Client: The target is acylphosphatase from Polyneoptera: MGVQDVPAAIVSAEFEVFGQVQGVYFTKYCRDLSLQLGIGGWVKNTKTGTIVGKMQGERPKIEQMVDWLSKTGSPGSKIDRCDFGNWEYLARQEFRGFSIRF

The starting nanobody is: QVQLQESGGGLVQAGESLRLSCAASGGDSDEVIQGWFRQAPGKEREFVASIRPNGVTGYAMDFVKGRFTISRDNSKNTLYLQMNSLKPEDTAVYYCAALFFDITGNKIKPSEYWGQGTQVTVSS

Here is the predicted structure of the unmutated complex.
């Protein structure tokens, strides 16, 4: 049991992205970036025109995802606001990979 | 802004137990202290244990599982870490932490609040 291989806490959050964010491949880019960052969870379009999801991962990776969800988004998107909530520390991710839901 | 105060550390011999406490004050009533971390000399701060708002607990790795127990008393807004069968490698400063979304401004990333820490020293 090596202290040098100390597991980082997993940070879990839910999000909702507002703006011109549907019809611009937002969920695909979100999934692809999440997979690249080792973030588990899911994302979907809502009937009210927003994007919602849940993400779990190491703190530095979650911070990158927060920045992307809040500021960048997919090409062609216009993000007005992203709300985050239900922040938790977890010992382990609850999801294998990251999926688009419908 | 929540203020966190750890207590209960000290010098003990290997095999003994300690119970750490973390009191929270000054935050929103819905903010919940959620985790314990520790930092040994010359090492990075590491996750030890968490308790989710719904009461589900998690532990960093097998080396703390079964020896440490995290709990929370919501009526006192206090987080606990019961540490049994302590070993010299558990020597560290132990910190409690609260994890928030920003409720007072335009912060768009998780914020962590830490106490000052409590020293645990385990001699062989």
């Amino acid at each position: 049991m090596g202290v040098q291989d100390v597991p980082a806490a997993i940070v879990s959050a839910e999000f909702e992205v507002f703006g011109q964010v549907q019809g611009v491949y937002f969920t695909k880019y979100c999934r692809d970036l999440s997979l690249q960052l080792g973030i588990g969870g899911w994302v979907k379009n809502t009937k009210t025109g927003t994007i919602v999801g849940k993400m779990q991962g190491e703190r530095p990776k979650i911070e990158q995802m927060v920045d992307w969800l809040s500021k960048t988004g997919s090409p062609g998107s216009k993000i007005d606001r992203c709300d985050f909530g239900n922040w938790e520390y977890l010992a382990r991710q609850e999801f294998r990979g990251f999926s688009i839901r419908f | 802004q929540v203020q966190l105060q750890e207590s209960g550390g000290g010098l003990v011999q290997a095999g003994e137990s300690l119970r750490l406490s973390c009191a929270a004050s000054g935050g929103d009533s819905d903010e919940v202290i959620q985790g314990w971390f520790r930092q040994a000399p010359g090492k990075e701060r590491e996750f030890v244990a968490s308790i989710r708002p719904n009461g589900v607990t998690g532990y960093a790795m097998d080396f703390v599982k079964g020896r440490f127990t995290i709990s929370r008393d919501n009526s006192k807004n206090t987080l606990y870490l019961q540490m049994n069968s302590l070993k010299p490698e558990d020597t560290a400063v132990y910190y409690c932490a609260a994890l928030f979304f920003d409720i007072t401004g335009n912060k768009i990333k998780p914020s962590e609040y830490w106490g000052q820490g409590t020293q645990v020293t385990v001699s062989s």

Consultant: Every structure and effect on binding we discuss is a computed prediction, not a measurement.

Client: Numbering sequentially along each chain, does changing the binder's glycine 58 to arginine tighten or loosen binding?

Consultant: It loosens it, by the look of the prediction. Neither the starting design nor this CDR2 variant has a reliable placement on the target, so contacts can't say why. The starting design remains the baseline.

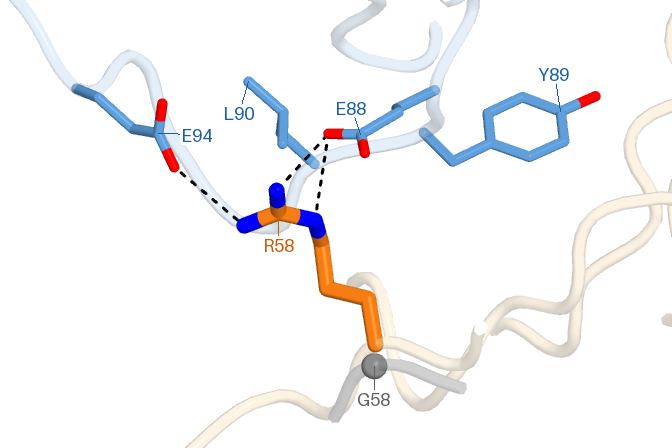
Glycine 58 to arginine near target Glu88 and Tyr89, with the old binder overlaid on the new pose (old side chain gray, new orange, target blue). In every panel, a dashed line is a polar contact in that particular model; the description keeps to bonds found in a majority of the models.

Client: What is the impact of arginine 52 to glycine, threonine 57 to serine, isoleucine 108 to leucine and glutamate 112 to aspartate?

Consultant: Negative, the model suggests. These CDR2 and CDR3 edits leave the pose uncertain and are dropped.

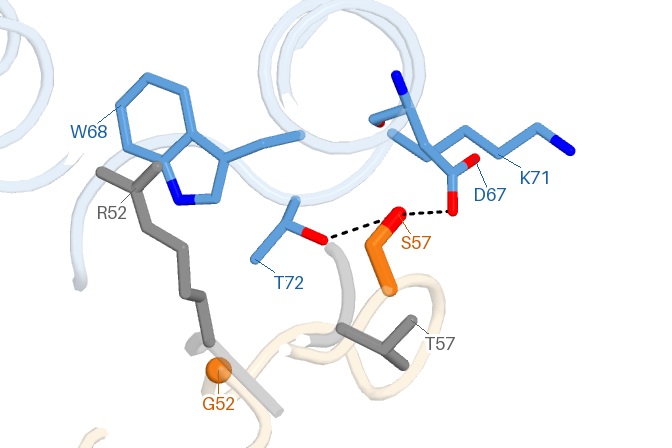
Overlay of arginine 52 to glycine and threonine 57 to serine, with target Asp67 and Lys71.

Client: Is binding preserved with serine 50 to phenylalanine, arginine 52 to asparagine, leucine 99 to histidine and lysine 109 to aspartate?

Consultant: No, predicted binding is reduced. The same loops change in both bulk and charge, and no single edit can be blamed.

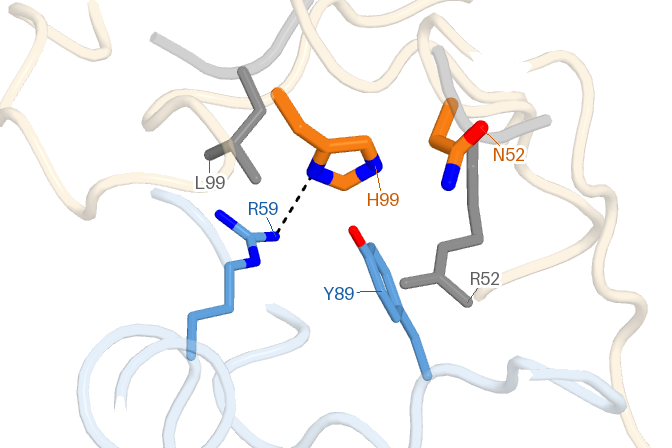
Overlay of arginine 52 to asparagine and leucine 99 to histidine, with target Arg59 and Tyr89.

Client: Is it tighter or looser with arginine 52 to histidine, tyrosine 59 to arginine, leucine 99 to serine and phenylalanine 101 to leucine?

Consultant: Looser, as modelled. CDR3 gives up hydrophobic surface, but there is no dependable structure to show whether that matters.

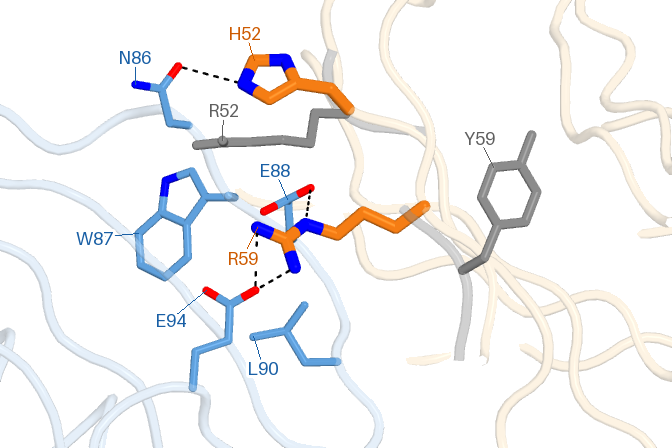
Overlay of arginine 52 to histidine and tyrosine 59 to arginine, with target Trp87 and Glu88.

Client: How would you describe the impact of glutamine 34 to valine?

Consultant: Most likely negative, on the prediction. A polar CDR1 side chain becomes small and hydrophobic, and the binder's placement stays unresolved.

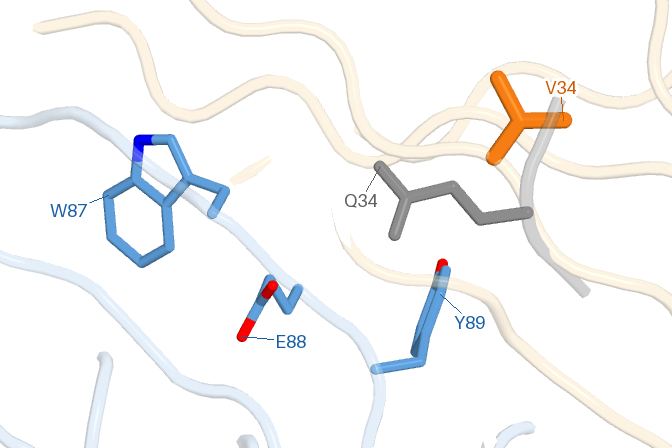
Glutamine 34 to valine, with target Trp87, Glu88 and Tyr89.

Client: Does arginine 52 to isoleucine preserve binding?

Consultant: No, it's expected to fall. This isolates the loss of the CDR2 arginine, suggesting it is useful, though no trustworthy contacts show how.

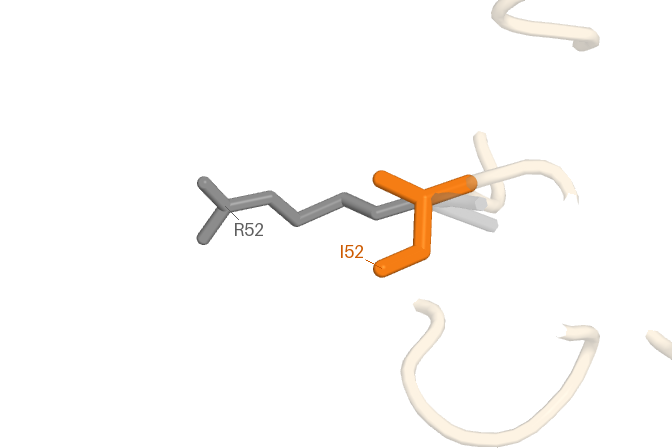
Overlay of arginine 52 to isoleucine.

Client: Do alanine 98 to phenylalanine and phenylalanine 100 to aspartate tighten or loosen binding?

Consultant: They loosen it in the model. CDR3 moves an aromatic ring and gains a negative charge without finding a definite site.

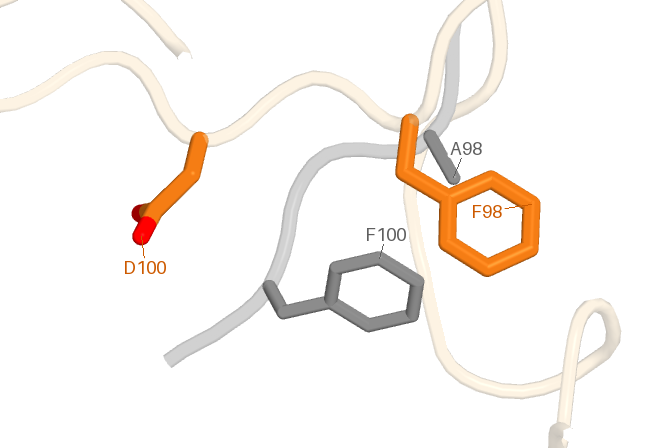
Overlay of alanine 98 to phenylalanine and phenylalanine 100 to aspartate.

Client: What is the effect of alanine 98 to isoleucine with phenylalanine 101 to alanine?

Consultant: Negative, as computed. Either the added bulk or the missing ring in CDR3 could be responsible; the pose is too doubtful to tell.

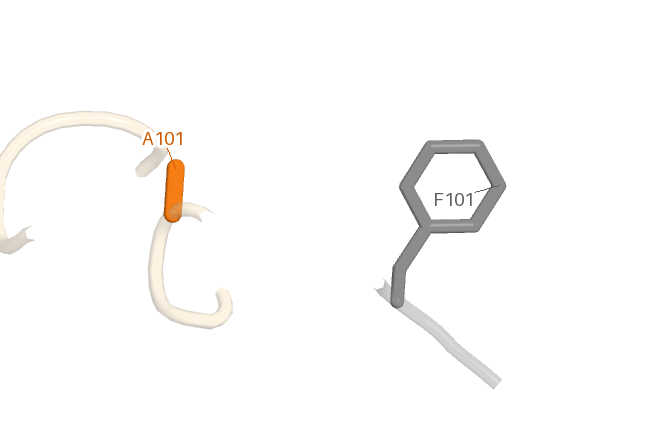
Overlay of phenylalanine 101 to alanine.

Client: Is binding preserved with serine 50 to tyrosine, phenylalanine 101 to glutamate and glutamate 112 to phenylalanine?

Consultant: No, it's predicted to weaken, again without reliable contacts to interpret. The baseline is still the starting design.

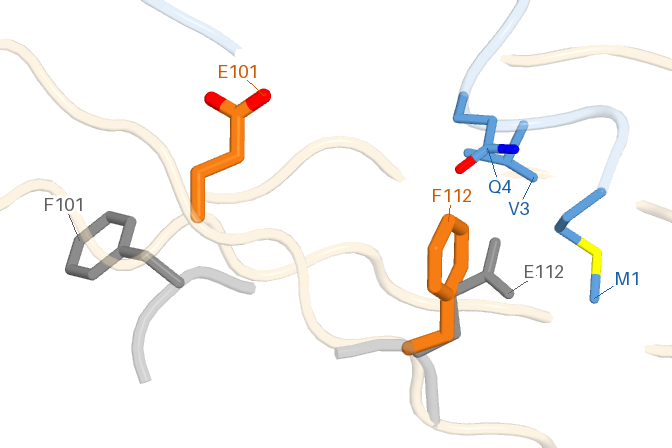
Overlay of glutamate 112 to phenylalanine and phenylalanine 101 to glutamate, with target Met1, Val3 and Gln4.

Client: With isoleucine 108 to tyrosine, is binding tightened or loosened?

Consultant: Tightened, by the look of the prediction. The binder now takes a credible pose, with Tyr108 in CDR3 resting against the target's helical Ser70 and strand residue Phe84. A broad ring with a polar tip plausibly spans this mixed surface better than isoleucine, or the leucine tried earlier alongside other edits. This becomes the baseline.

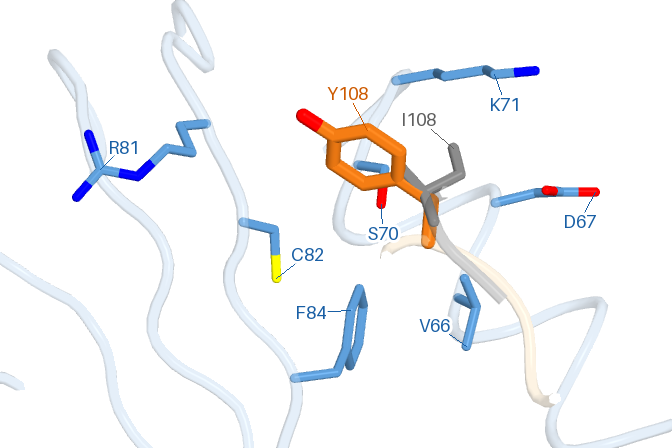
Isoleucine 108 to tyrosine, with target Val66, Ser70 and Phe84.

Client: How would you describe the impact of proline 53 to arginine?

Consultant: Positive, the model suggests. Pro53 in CDR2 lies against target Glu88. Arg53 instead leans on Asn86, hydrogen-bonds to the backbone of Trp87, and uses its own backbone to bond with Glu88. Proline has no hydrogen-bond donor, so arginine probably suits this polar stretch better. Binder Leu99 loses contact with Glu88, but the edit is kept.

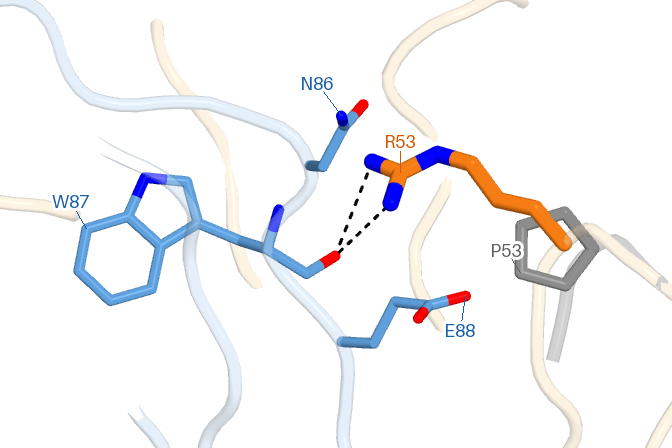
Proline 53 to arginine, with target Asn86, Trp87 and Glu88.

Client: Is binding preserved with serine 29 to phenylalanine?

Consultant: No, predicted binding is reduced. Neither residue at this CDR1 position touches the target consistently. The pose moves, but the contacts don't explain the loss. Ser29 stays.

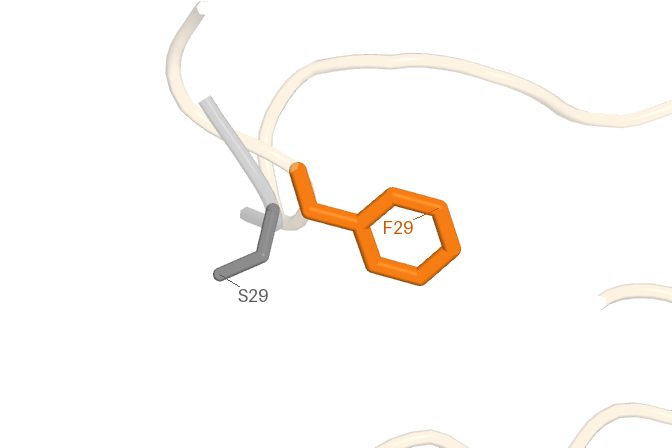
Serine 29 to phenylalanine.

Client: Is it tighter or looser with isoleucine 33 to threonine, lysine 109 to arginine, proline 110 to isoleucine and glutamate 112 to aspartate?

Consultant: Tighter, as modelled. In CDR3, Pro110 meets only target Trp87, whereas Ile110 also reaches Val11, Ile62 and Glu63, with a backbone hydrogen bond to Glu63. Isoleucine offers more hydrophobic surface and the backbone NH that proline lacks. Asp112 packs less against target Arg59 than glutamate does, but retains that salt bridge and a hydrogen bond to Tyr89. Position 109 only grazes the helix either way.

The pose shifts too. In CDR1, Thr33 gives up isoleucine's contacts with Trp87 and Glu88, and framework Phe37 leaves target Ala9, while binder Gln34 and Arg53 settle against Glu88, the arginine forming a salt bridge. Ile110 is an appealing explanation, but it isn't tested alone. All four edits join the baseline.

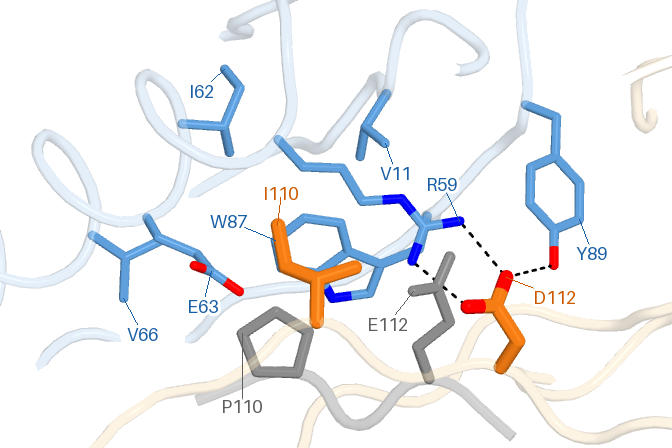
Proline 110 to isoleucine and glutamate 112 to aspartate, with target Val11, Arg59, Ile62, Glu63 and Trp87.

Client: What is the impact of glycine 35 to phenylalanine, leucine 99 to isoleucine, phenylalanine 101 to leucine and isoleucine 110 to leucine?

Consultant: Strongly negative, in the prediction. Gly35 in CDR1 just brushes target Tyr89, whereas Phe35 presses on Glu88 and Tyr89, and neighbouring Gln34 loses its hold on Glu88 and the Trp87 backbone. Ile99 trades target Glu88 for Val11. Leu101 keeps phenylalanine's partners, Val66, Phe84 and Trp87, but has no ring to offer them. Leu110 gains Arg59 while losing hydrophobic Val11 and Ile62. Crowding or poorer shape matching may be responsible, since similar hydrophobic residues needn't fit alike. None is kept.

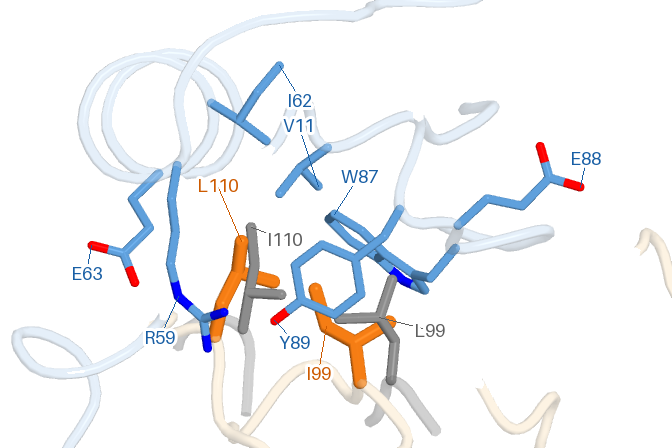
Isoleucine 110 to leucine and leucine 99 to isoleucine, with target Val11, Ile62, Trp87 and Tyr89.

Client: Is binding preserved with glycine 58 to threonine, phenylalanine 101 to valine, serine 111 to tyrosine and aspartate 112 to serine?

Consultant: No, it's predicted to drop sharply. Val101 retains target Trp87 but no longer reaches Val66 or Phe84. Ser112 still bonds to Tyr89 but forfeits the Arg59 salt bridge. As the pose moves, binder Arg52 also loses its salt bridge to Glu94. Thr58 gains a hydrogen bond to Glu88 and Tyr111 meets Val3, apparently too little compensation for the lost packing and charge pairing. The baseline stands.

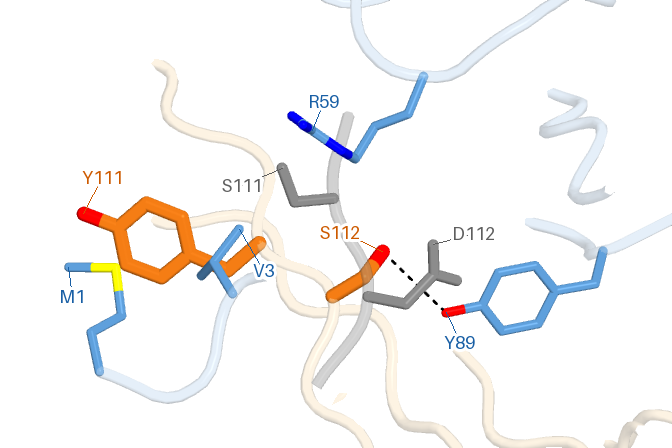
Overlay of aspartate 112 to serine and serine 111 to tyrosine, with target Val3, Arg59 and Tyr89.

Client: Do asparagine 54 to aspartate, aspartate 102 to tyrosine and serine 111 to lysine tighten or loosen binding?

Consultant: They tighten it in the model, though their own contacts explain little. Asp54 in CDR2 now skims target Asn86; in CDR3, position 102 makes no lasting contact and 111 still just grazes Arg59. The benefit may come from a shifted pose, which brings binder Val32 against Trp87 and Thr33 against Trp87 and Glu88, while Gln34 lets go of both and Phe47 leaves Ala9. All three edits carry forward.

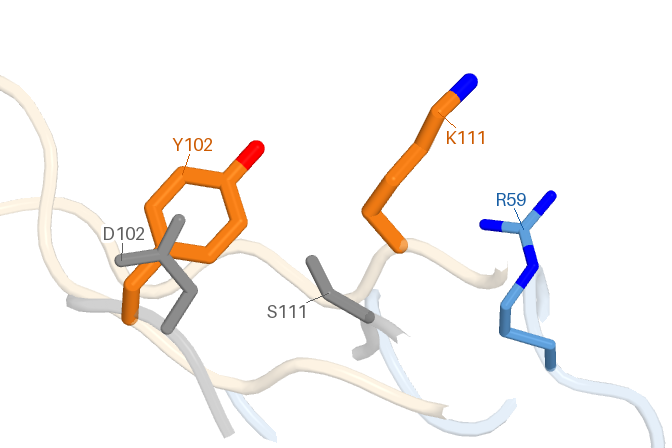
Serine 111 to lysine and aspartate 102 to tyrosine, with target Arg59.

Client: How would you describe the impact of threonine 104 to serine?

Consultant: Negligible, going by the prediction. Neither CDR3 residue steadily engages the target, so the lost methyl group probably matters little. The baseline keeps Thr104.

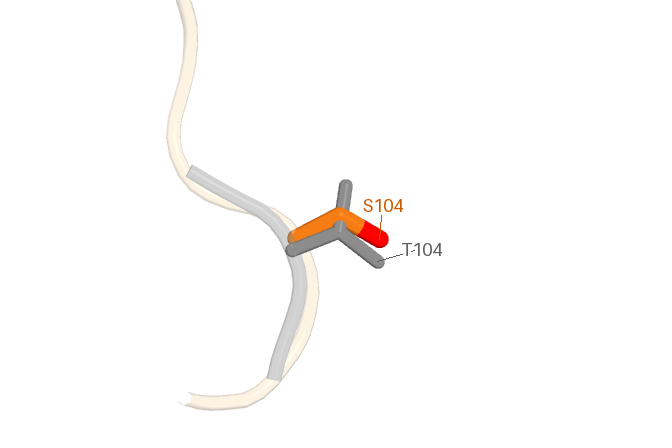
Threonine 104 to serine.

Client: Is binding preserved with glutamate 31 to serine and isoleucine 103 to tyrosine?

Consultant: Preserved and improved, as computed. These CDR1 and CDR3 positions have no stable target contact before or after, so the gain is unexplained. Both edits are kept.

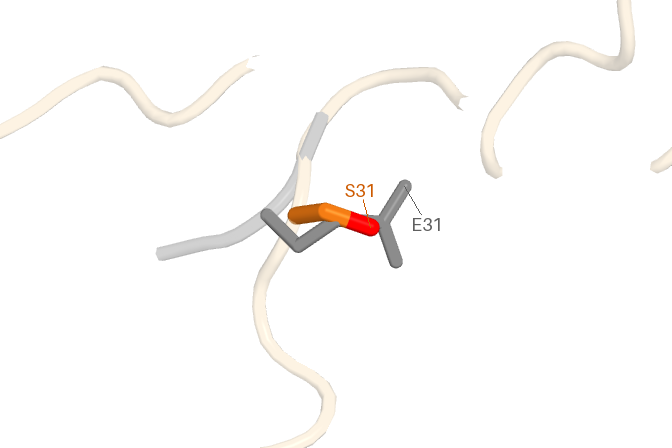
Glutamate 31 to serine.

Client: Which design comes out best overall?

Consultant: That latest baseline, with a confidently modelled interface and far better predicted binding than the start: QVQLQESGGGLVQAGESLRLSCAASGGDSDSVTQGWFRQAPGKEREFVASIRRDGVTGYAMDFVKGRFTISRDNSKNTLYLQMNSLKPEDTAVYYCAALFFYYTGNKYRIKDYWGQGTQVTVSS

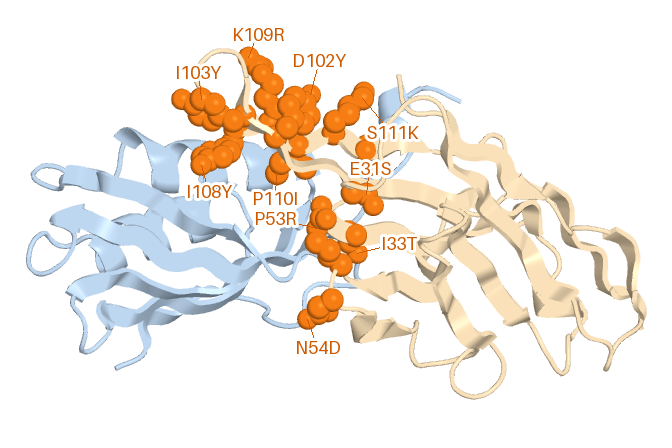
The final complex, with the target pale blue, the binder pale orange and side chains that differ from the start as orange spheres.

Client: So what does this target want from a binder?

Consultant: The predictions favor a CDR3 that covers the hydrophobic surface between the target's helix and strands. Tyrosine at 108 has the clearest support, and ends up against Val66, Ser70 and Phe84. Aromatic Phe101 and aliphatic Leu99 and Ile110 gather around target Trp87, with Ile110 adding backbone hydrogen bonds to Arg59 and Glu63. An acidic residue at 112 pairs with Arg59.

Along the target's loop, they favor binder Arg52 against Asn86 and Glu88, and binder Thr33, Phe37, Phe47, Ser50 and Ala97 around Tyr89. Arginine is preferred to proline at 53, although its contacts don't persist in the final interface.

They discourage replacing Arg52, and introducing Phe29, Val34 or Arg58. Shrinking Phe101, removing the charge at 112 and adding bulk at 35, 50 or 98 also look unfavorable, though that evidence comes only from combined edits.